Researcher: The target is Immunity protein 35: MSKLVKSAAELIAMARAELKAHDSDCPDGIEITILRNEGSWEFRTSADQATIARPGYPECVAMIVQIGDHLSKQYDVKD

The starting antibody Fv, numbered sequentially along each chain, is: VH: EVQLVESGAEVKKPGSSVKVSCKASGGTSGIPTDSWVRQAPGQGLEWMGRIIPAIGSARYAQKFQGRVTITADESTSTAYMELSSLRSEDTAVYYCARGVFGYGRSPFDYWGQGTTVTVSS VL: QSALTQPASVSGSLGQSVTISCTGTSSDMKEDAYVSWYQQHPGKAPNLMIYDTNRGSGVSNRFSGSKSGNTASLTISGLQAEDEADYYCSSLNSNNLRVFGGGTKLTVL

In silico complex, binder last:
């Protein structure tokens, strides 16, 4: 009752919008997926070596983790 | 209902440093970003940099790189901006501003009252 | 020498509408970046009016924002005396750093 349900695509789109809104120096090419675990979920990231080498990459990944923690308290993910 | 309260006015000599504090109060959920913007007398707004306190990550405008340090203390909900090697052209009002996690929101949803820093010999 | 260009001043009579422009190059204003607008009365801190096309908290529906290409616009309808202020736009440059326009003084006649 206290959590709304969103698709994985919707949650990923919400995260990308927040990265844009917070002046993040996110390189293009970071893939975001959802990893489910017992009653919850988290974002998972992957990228090629050129993307990982960009100066903004560590901050961007850290922000994706923070955004995922925040969203997982508000939303469940549907199959 | 976030309120930002900055430290008091400062008068500084050229070559010295100034450190301005910005204390946040009022509850918000989400991920804050704390920014510093200055305004010289009769001039426009100039972005200096920002910090994301939850991850401790700061970025600076190129003009201030090497002279500015922005930090945050989450235990006191306080952000700091320190500007070194002060010159007369650094005389300005220094604002802190906070943005909070939300769709399409600005990094400057809330502003402090401004801190006047005067650099004179 | 602001990265974003605004007219230095605009004026309008009570009840009229005015539009303030904010233009950057593609390197000074990313095409997909949100543009935000701030109002500043003399001696006061700036106040958020518009972020992208949404109004800030408590902001009158007389204020609206739009963007086409590298030009953003703030439109104020039904001008009132309290609208007399300085207005600043803000966006991201190609290095994902925040920039401001030079500011526009709005005079209400």
């Amino acid at each position: 009752m206290s959590k709304l349900v969103k698709s994985a695509a919707e949650l990923i789109a919400m995260a990308r919008a927040e990265l844009k809104a917070h002046d993040s120096d996110c390189p293009d090419g970071i893939e975001i997926t959802i990893l489910r675990n017992e009653g919850s979920w988290e974002f998972r990231t992957s990228a090629d070596q050129a993307t990982i080498a960009r100066p903004g990459y560590p901050e961007c990944v850290a922000m994706i983790v923070q955004i995922g923690d925040h969203l997982s308290k508000q939303y469940d993910v549907k199959d | 209902e976030v309120q930002l309260v900055e430290s008091g006015a400062e008068v500084k000599k050229p070559g010295s440093s100034v450190k301005v504090s910005c204390k946040a109060s009022g509850g918000t959920s989400g991920i804050p970003t704390d920014s510093w913007v200055r305004q010289a007398p009769g001039q426009g707004l100039e972005w200096m940099g920002r910090i994301i306190p939850a991850i401790g990550s700061a970025r600076y405008a190129q003009k201030f790189q090497g002279r500015v340090t922005i930090t945050a203390d989450e235990s006191t909900s306080t952000a700091y901006m320190e500007l070194s090697s002060l010159r007369s052209e650094d005389t300005a009002v220094y604002y802190c501003a906070r943005g909070v996690f939300g769709y399409g929101r600005s990094p400057f949803d809330y502003w402090g009252q401004g801190t006047t820093v005067t650099v004179s010999s | 020498q602001s990265a974003l260009t605004q007219p230095a001043s605009v004026s309008g009579s009570l009840g009229q509408s005015v539009t303030i422009s904010c233009t950057g190059t593609s390197s000074d204003m990313k095409e997909d970046a949100y543009v935000s607008w701030y109002q500043q009365h003399p001696g006061k801190a700036p106040n958020l009016m518009i972020y992208d096309t949404n109004r800030g908290s408590g902001v009158s529906n007389r204020f609206s924002g739009s963007k086409s290409g590298n030009t953003a616009s703030l439109t104020i309808s039904g001008l009132q005396a309290e609208d007399e202020a300085d207005y600043y736009c803000s966006s991201l440059n190609s290095n994902n750093l925040r920039v401001f326009g030079g500011g526009t003084k709005l005079t209400v006649l």

Modeller: All structures and outcomes here are predicted rather than measured, so real binding may differ.

Researcher: Take H:S57Y + L:A33E, where H: and L: mark the binder's heavy and light chains and unprefixed residues are the target's. H:Ser57 hydrogen-bonds to Glu59, while L:Ala33 only grazes Lys20. Is this mutant a worse binder than its parent, the starting design?

Modeller: Yes, it is predicted to bind far worse. No reliable pose emerges, so its contacts are unknown. Tyrosine may be too bulky where serine fits against Glu59, though the light-chain edit could also contribute.

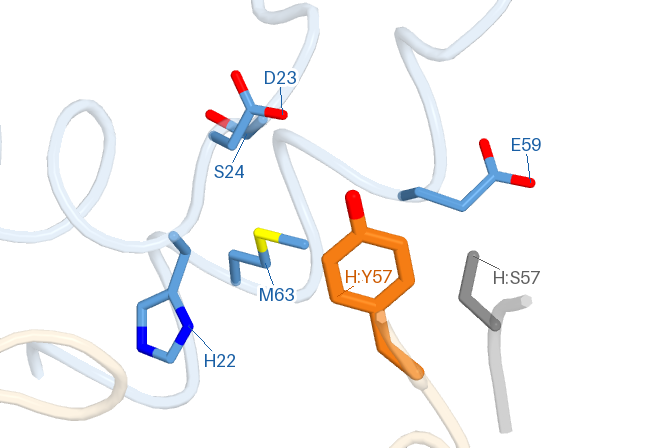
H:S57Y, with the old side chain gray, the new one orange, and target residues including His22, Glu59 and Met63 blue. Here and below, any dashes link polar atoms that lie close in one sampled model; the text follows the consensus of the predictions, so the two can differ.

Researcher: In CDR-H3, H:Phe101 rests on His22 and the backbone of H:Gly102 hydrogen-bonds to Glu18. Does H:F101Y + H:G102S help or harm?

Modeller: It harms predicted binding greatly, leaving the binder's placement uncertain. The added tyrosine hydroxyl may be hard to bury, or serine may restrict the loop in this sequence.

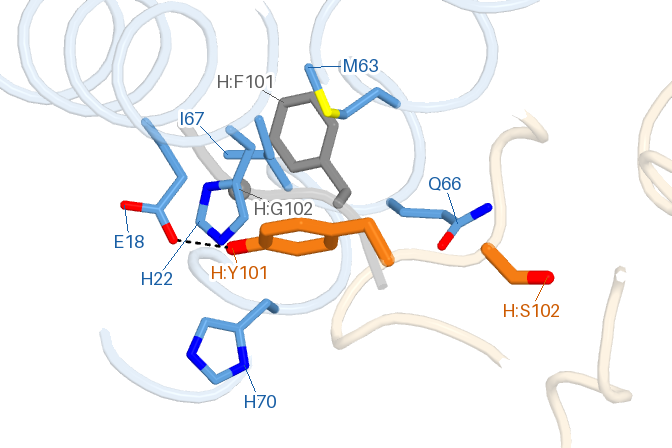
H:F101Y + H:G102S, with target residues including Glu18 and His22.

Researcher: H:Ile31 in CDR-H1 lies against Met63, Gln66 and Ile67, and L:Asn96 in CDR-L3 hydrogen-bonds to Asp25. Would H:I31N + L:N96L mature affinity?

Modeller: No, it severely erodes predicted affinity, and no dependable complex forms. Both edits plausibly mismatch their surroundings: a polar amide faces a largely hydrophobic helix surface, and leucine's side chain cannot hydrogen-bond to aspartate.

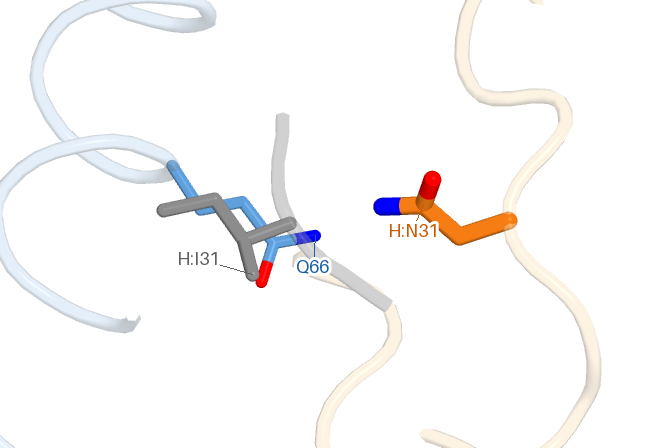
H:I31N, shown with the target's Gln66.

Researcher: H:G30A + H:S57N replaces a glycine that brushes His70 and the serine bonded to Glu59. Is the mutant tighter or looser than the parent?

Modeller: Looser, in the prediction. H:Ala30 settles against His70, but H:Asn57 hardly meets Glu59, and H:Arg50 loses its salt bridge to that glutamate. The weakened polar network probably outweighs the added packing.

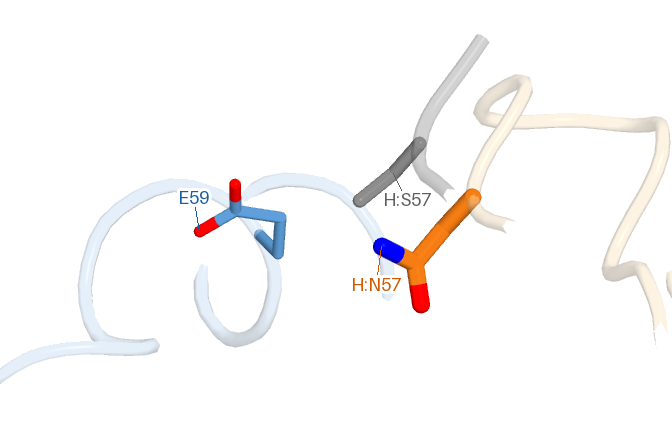
H:S57N, shown with the target's Glu59.

Researcher: H:Arg50 in CDR-H2 pairs with Glu59 and hydrogen-bonds to the Asp23 backbone, while H:Arg105 in CDR-H3 skims Ala21. Is H:R50F + H:R105N likely to be harmful?

Modeller: Yes, it is expected to be very harmful, and the binder cannot be placed with confidence. Phenylalanine can make neither of H:Arg50's polar interactions, which is a likely cause, although the edits are not separated.

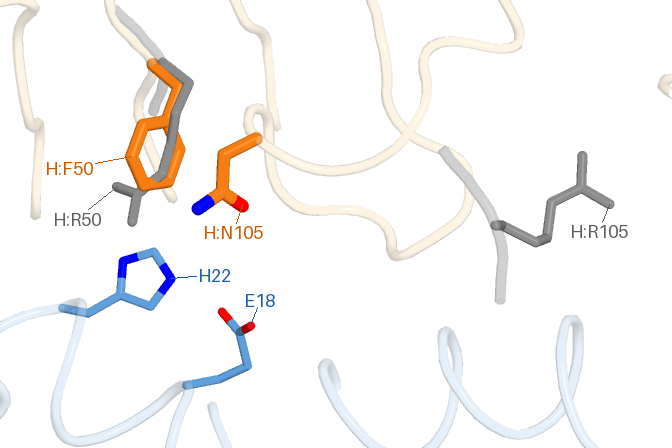
H:R50F + H:R105N, with the target's Glu18 and His22.

Researcher: H:G102S + H:R105D changes the glycine bonded to Glu18 and the arginine beside Ala21. How does predicted affinity change?

Modeller: Predicted affinity rises, and this mutant becomes the parent. Neither new residue holds a steady target contact, but the framework residue L:Tyr51 now packs against Ala21. The benefit may be indirect, perhaps through the shape of CDR-H3. Since serine is acceptable here, suspicion for the earlier H:F101Y + H:G102S result shifts toward the tyrosine, unless H:Asp105 is compensating.

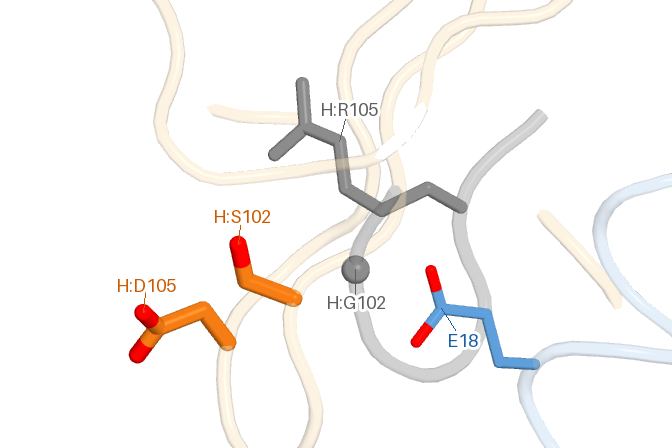
H:G102S + H:R105D, with the target's Glu18.

Researcher: In this parent, H:Ser57 still bonds to Glu59, and H:Phe101 lies against Glu18 and Ala21. Is binding worse after H:S57R + H:F101D?

Modeller: Yes, modelled binding is far worse, with no trustworthy pose. Aspartate removes an aromatic surface and may repel Glu18. Arginine complements Glu59 in charge but could be too long for serine's space.

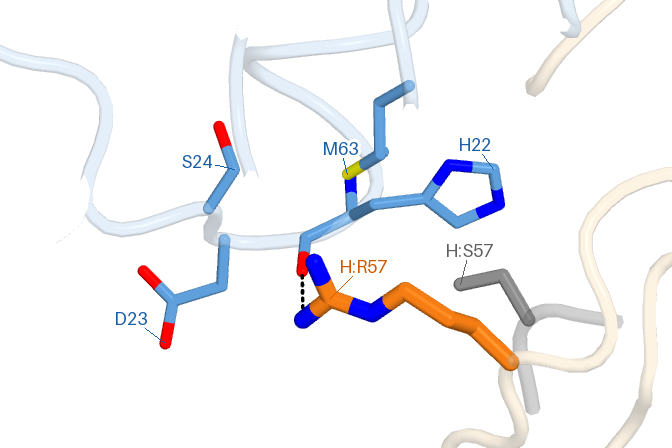
H:S57R, with the target's His22, Asp23, Ser24 and Met63.

Researcher: L:Tyr34 in CDR-L1 leans on Lys20, and L:Asn96 bonds to Asp25. Tell me whether L:Y34W + L:N96K helps or harms.

Modeller: It harms predicted binding. L:Trp34 reaches both Lys20 and Ala21, while L:Lys96 stays against Asp25 without the hydrogen bond. An opposite charge does not guarantee a salt bridge, and the lost bond may cost more than the larger ring adds.

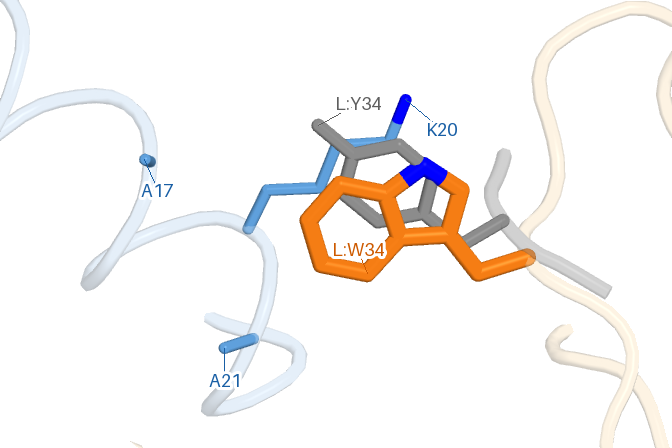
L:Y34W, with the target's Ala17, Lys20 and Ala21.

Researcher: H:A58T + L:Y34P alters a CDR-H2 alanine with no stable target contact and the tyrosine on Lys20. Would that count as affinity maturation?

Modeller: No, computed affinity erodes. H:Thr58 stays out of contact, L:Pro34 scarcely reaches Lys20, and H:Arg59 switches its salt bridge from Asp25 to Glu59. Losing the aromatic ring along the lysine is a plausible cost.

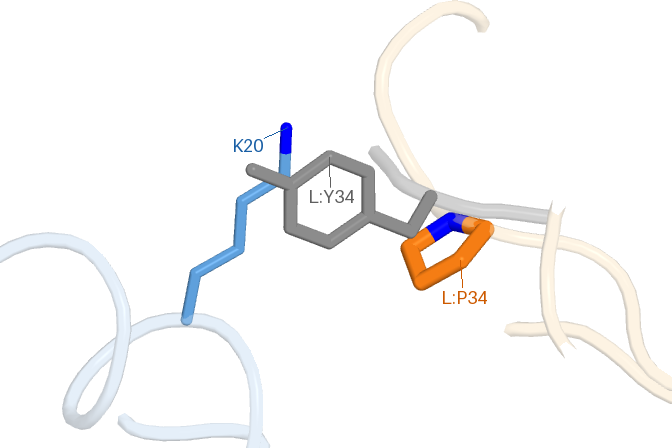
L:Y34P, shown with the target's Lys20.

Researcher: H:Tyr103 in CDR-H3 touches Met14. L:Tyr51 packs against Ala21 and hydrogen-bonds to the backbone of Lys20 and Ala21. Is H:Y103I + L:Y51K tighter or looser?

Modeller: Much looser, as modelled. Neither replacement keeps a steady contact with the target. Isoleucine probably lacks the reach, while flexible lysine seems a poor substitute for a ring that holds a hydroxyl against the end of the helix.

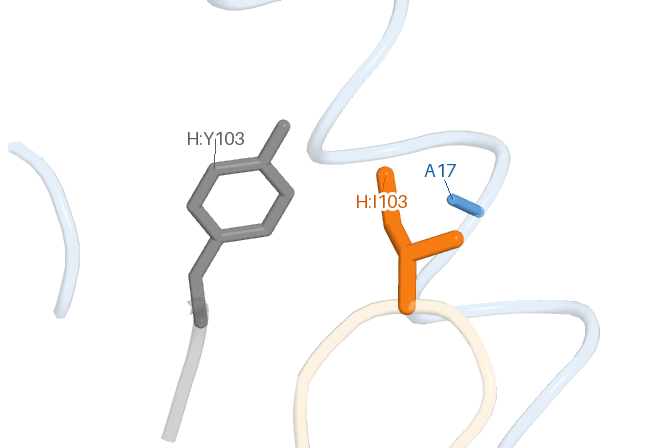
H:Y103I, shown with the target's Ala17.

Researcher: The backbone of H:Ser29 bonds to His70. H:Ile31 bonds through its backbone to His22 and nestles among His22, Gln66, Ile67 and His70. Is H:S29Q + H:I31W likely to hurt?

Modeller: Yes, it is predicted to weaken binding. The binder adopts a different pose, with H:Gln29 disengaged and H:Trp31 just brushing Pro58. Tryptophan may be too large for isoleucine's niche.

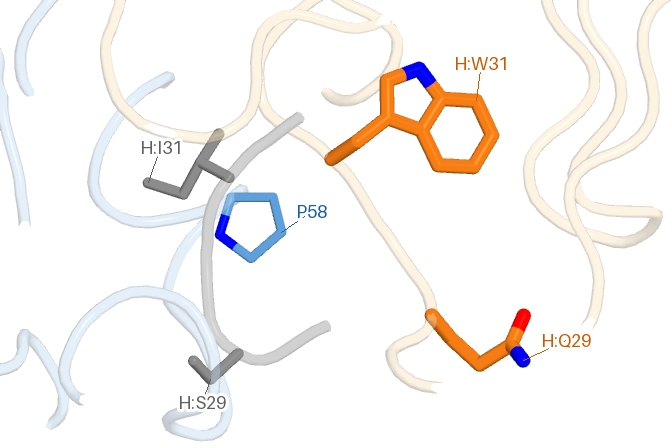
H:S29Q + H:I31W, with the target's Pro58.

Researcher: H:Ile55 in CDR-H2 covers Ala62, Met63 and Gln66, and L:Tyr34 sits on Lys20. Describe the change in affinity from H:I55Y + L:Y34Q.

Modeller: Predicted affinity falls sharply, and the pose is too uncertain to read contacts from. Tyrosine could crowd the helix around Met63, while glutamine gives up aromatic packing against the other helix.

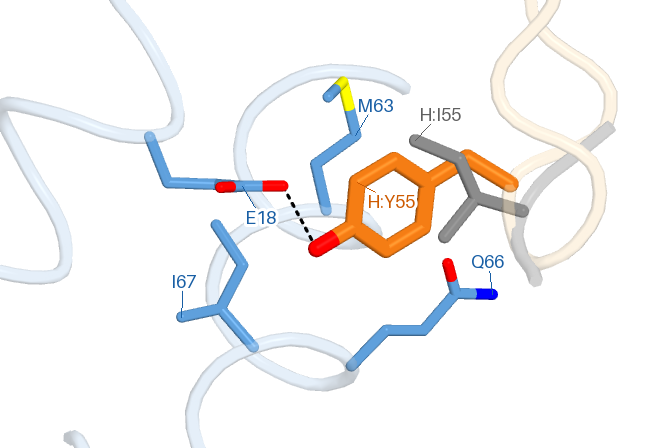
H:I55Y, with the target's Glu18, Met63, Gln66 and Ile67.

Researcher: H:G99F + L:Y34F replaces a CDR-H3 glycine with no lasting target contact and, again, the tyrosine on Lys20. Does it bind worse than the parent?

Modeller: No, it is predicted to bind far better and becomes the parent. H:Phe99 packs against Ala21, and L:Phe34 covers Lys20 and Ala21. Packing is lost between H:Ile31 and His22, and between H:Arg59 and Asp25. Enclosing the small, nonpolar Ala21 with rings may more than repay that, though neither edit can take the credit alone.

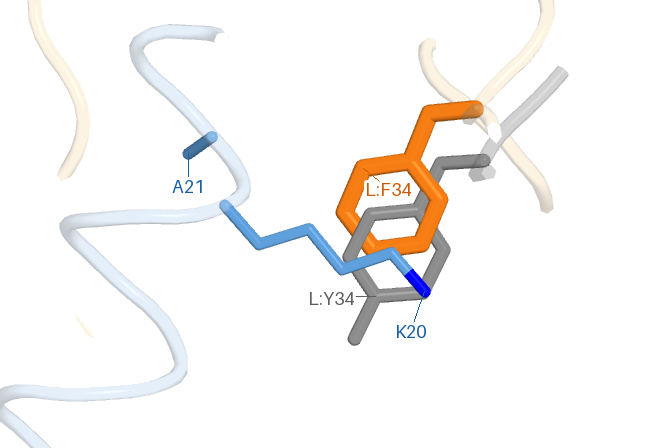
L:Y34F, with the target's Lys20 and Ala21.

Researcher: Now H:Ala54 in CDR-H2 touches Gln66, and H:Phe101 spans Ala17, Glu18 and Ala21. Does H:A54V + H:F101L help or harm?

Modeller: It harms computed binding. H:Val54 keeps the Gln66 contact, but H:Leu101 retains only Ala21. That alanine loses its packing with L:Phe34 and its backbone bond to L:Tyr51, while H:Ile31 trades Met63 for His22. Phenylalanine's broad ring may help seat the neighbouring residues too.

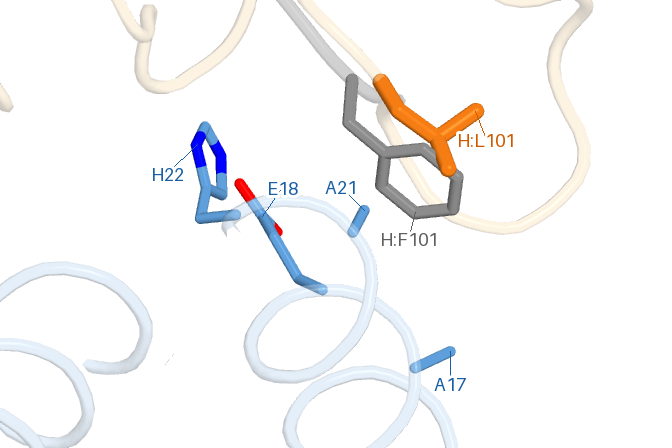
H:F101L, with the target's Ala17, Glu18, Ala21 and His22.

Researcher: H:Tyr103 rests on Met14 and Ala17, and L:Phe34 on Lys20 and Ala21. Would H:Y103F + L:F34Y be an affinity-maturing change?

Modeller: Yes, it matures predicted affinity, making this the parent. H:Phe103 occupies a different site, against Glu18, Ile67, His70 and Leu71, with a backbone hydrogen bond to Glu18. The restored L:Tyr34 keeps both contacts. H:Ile31 and H:Phe101 gain packing on His22, while H:Phe99 leaves Ala21 and H:Phe101 leaves Ala17 and Glu18. Shedding the hydroxyl probably lets H:Phe103 tuck between the helices, although the light-chain reversion may contribute.

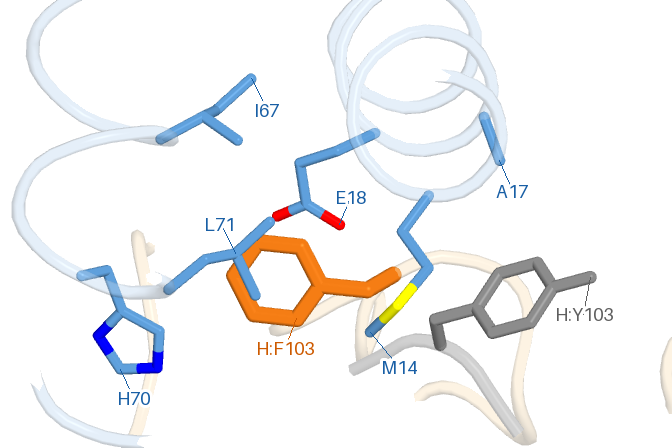
H:Y103F, with the target's Met14, Ala17, Glu18, Ile67, His70 and Leu71.

Researcher: H:Ile31 now contacts His22, Met63, Gln66 and Ile67, and H:Ser57 still bonds to Glu59. Is H:I31Y + H:S57N tighter or looser than this parent?

Modeller: Far looser, by prediction. H:Asn57 keeps the Glu59 bond, but the pose shifts and H:Tyr31 only grazes Gln66. Despite some new packing on Glu59 and Met63, H:Ile55 loses Met63 and Gln66, and H:Phe101 loses Ala21. A large ring at heavy position 31 may again be displacing the binder.

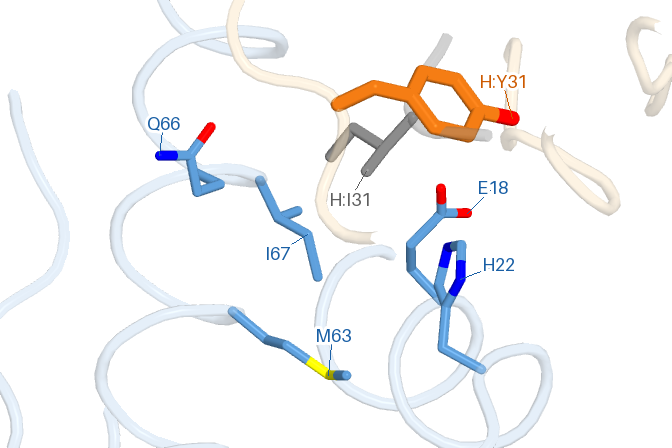
H:I31Y, with target residues including His22, Met63, Gln66 and Ile67.

Researcher: H:I31H + L:R98N changes that same isoleucine and the CDR-L3 arginine that forms a salt bridge with Asp23. Is it likely to be harmful?

Modeller: Yes, the predicted harm is large, and no convincing pose remains. Histidine probably suits the hydrophobic patch poorly, and neutral asparagine cannot replace the salt bridge.

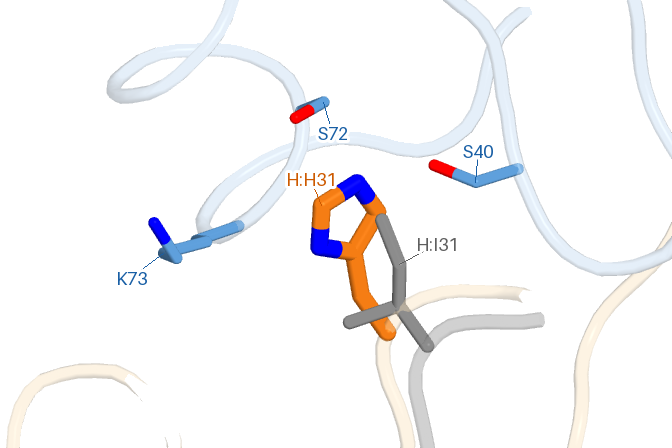
H:I31H, with the target's Ser40, Ser72 and Lys73.

Researcher: Which design is best overall?

Modeller: The one carrying H:G99F + H:G102S + H:Y103F + H:R105D, which has a confidently modelled interface and is predicted to bind far better than the start: VH: EVQLVESGAEVKKPGSSVKVSCKASGGTSGIPTDSWVRQAPGQGLEWMGRIIPAIGSARYAQKFQGRVTITADESTSTAYMELSSLRSEDTAVYYCARFVFSFGDSPFDYWGQGTTVTVSS VL: QSALTQPASVSGSLGQSVTISCTGTSSDMKEDAYVSWYQQHPGKAPNLMIYDTNRGSGVSNRFSGSKSGNTASLTISGLQAEDEADYYCSSLNSNNLRVFGGGTKLTVL

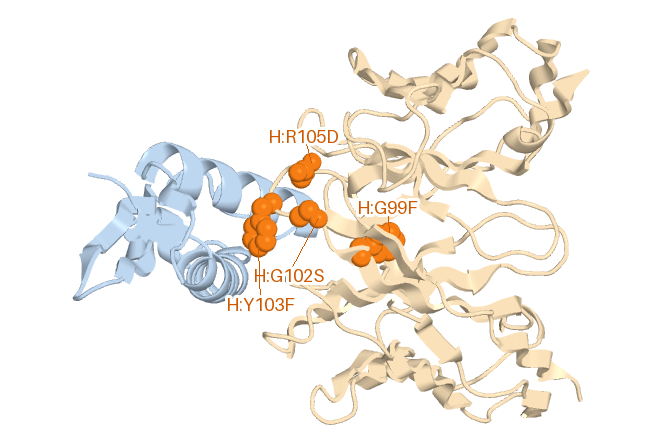
The final complex, with the target pale blue, the binder pale orange, and side chains that differ from the start as orange spheres.

Researcher: What does this target want from a binder?

Modeller: On the helices, the predictions favor closely fitted hydrophobic side chains: isoleucines at heavy positions 31, 52 and 55 around Met63, H:Phe101 on Ala21 and His22, and H:Phe103 toward Ile67 and Leu71. They favor tyrosine or phenylalanine at light position 34 over Lys20, and L:Tyr51 at Ala21. H:Phe99, H:Ser102 and H:Asp105 make no steady contact in the final design and may shape CDR-H3.

At the acidic residues, they favor well-placed polar partners: H:Arg50, H:Ser57 and H:Arg59 for Glu59, L:Arg98 for Asp23, and L:Asn96 for Asp25.

They disfavor removing those partners, placing polar or bulky aromatic residues at heavy position 31, enlarging H:Ile55 or H:Ser57, and replacing H:Phe101 or the rings of L:Tyr34 and L:Tyr51. Because the edits come in pairs, each single-position preference remains an inference.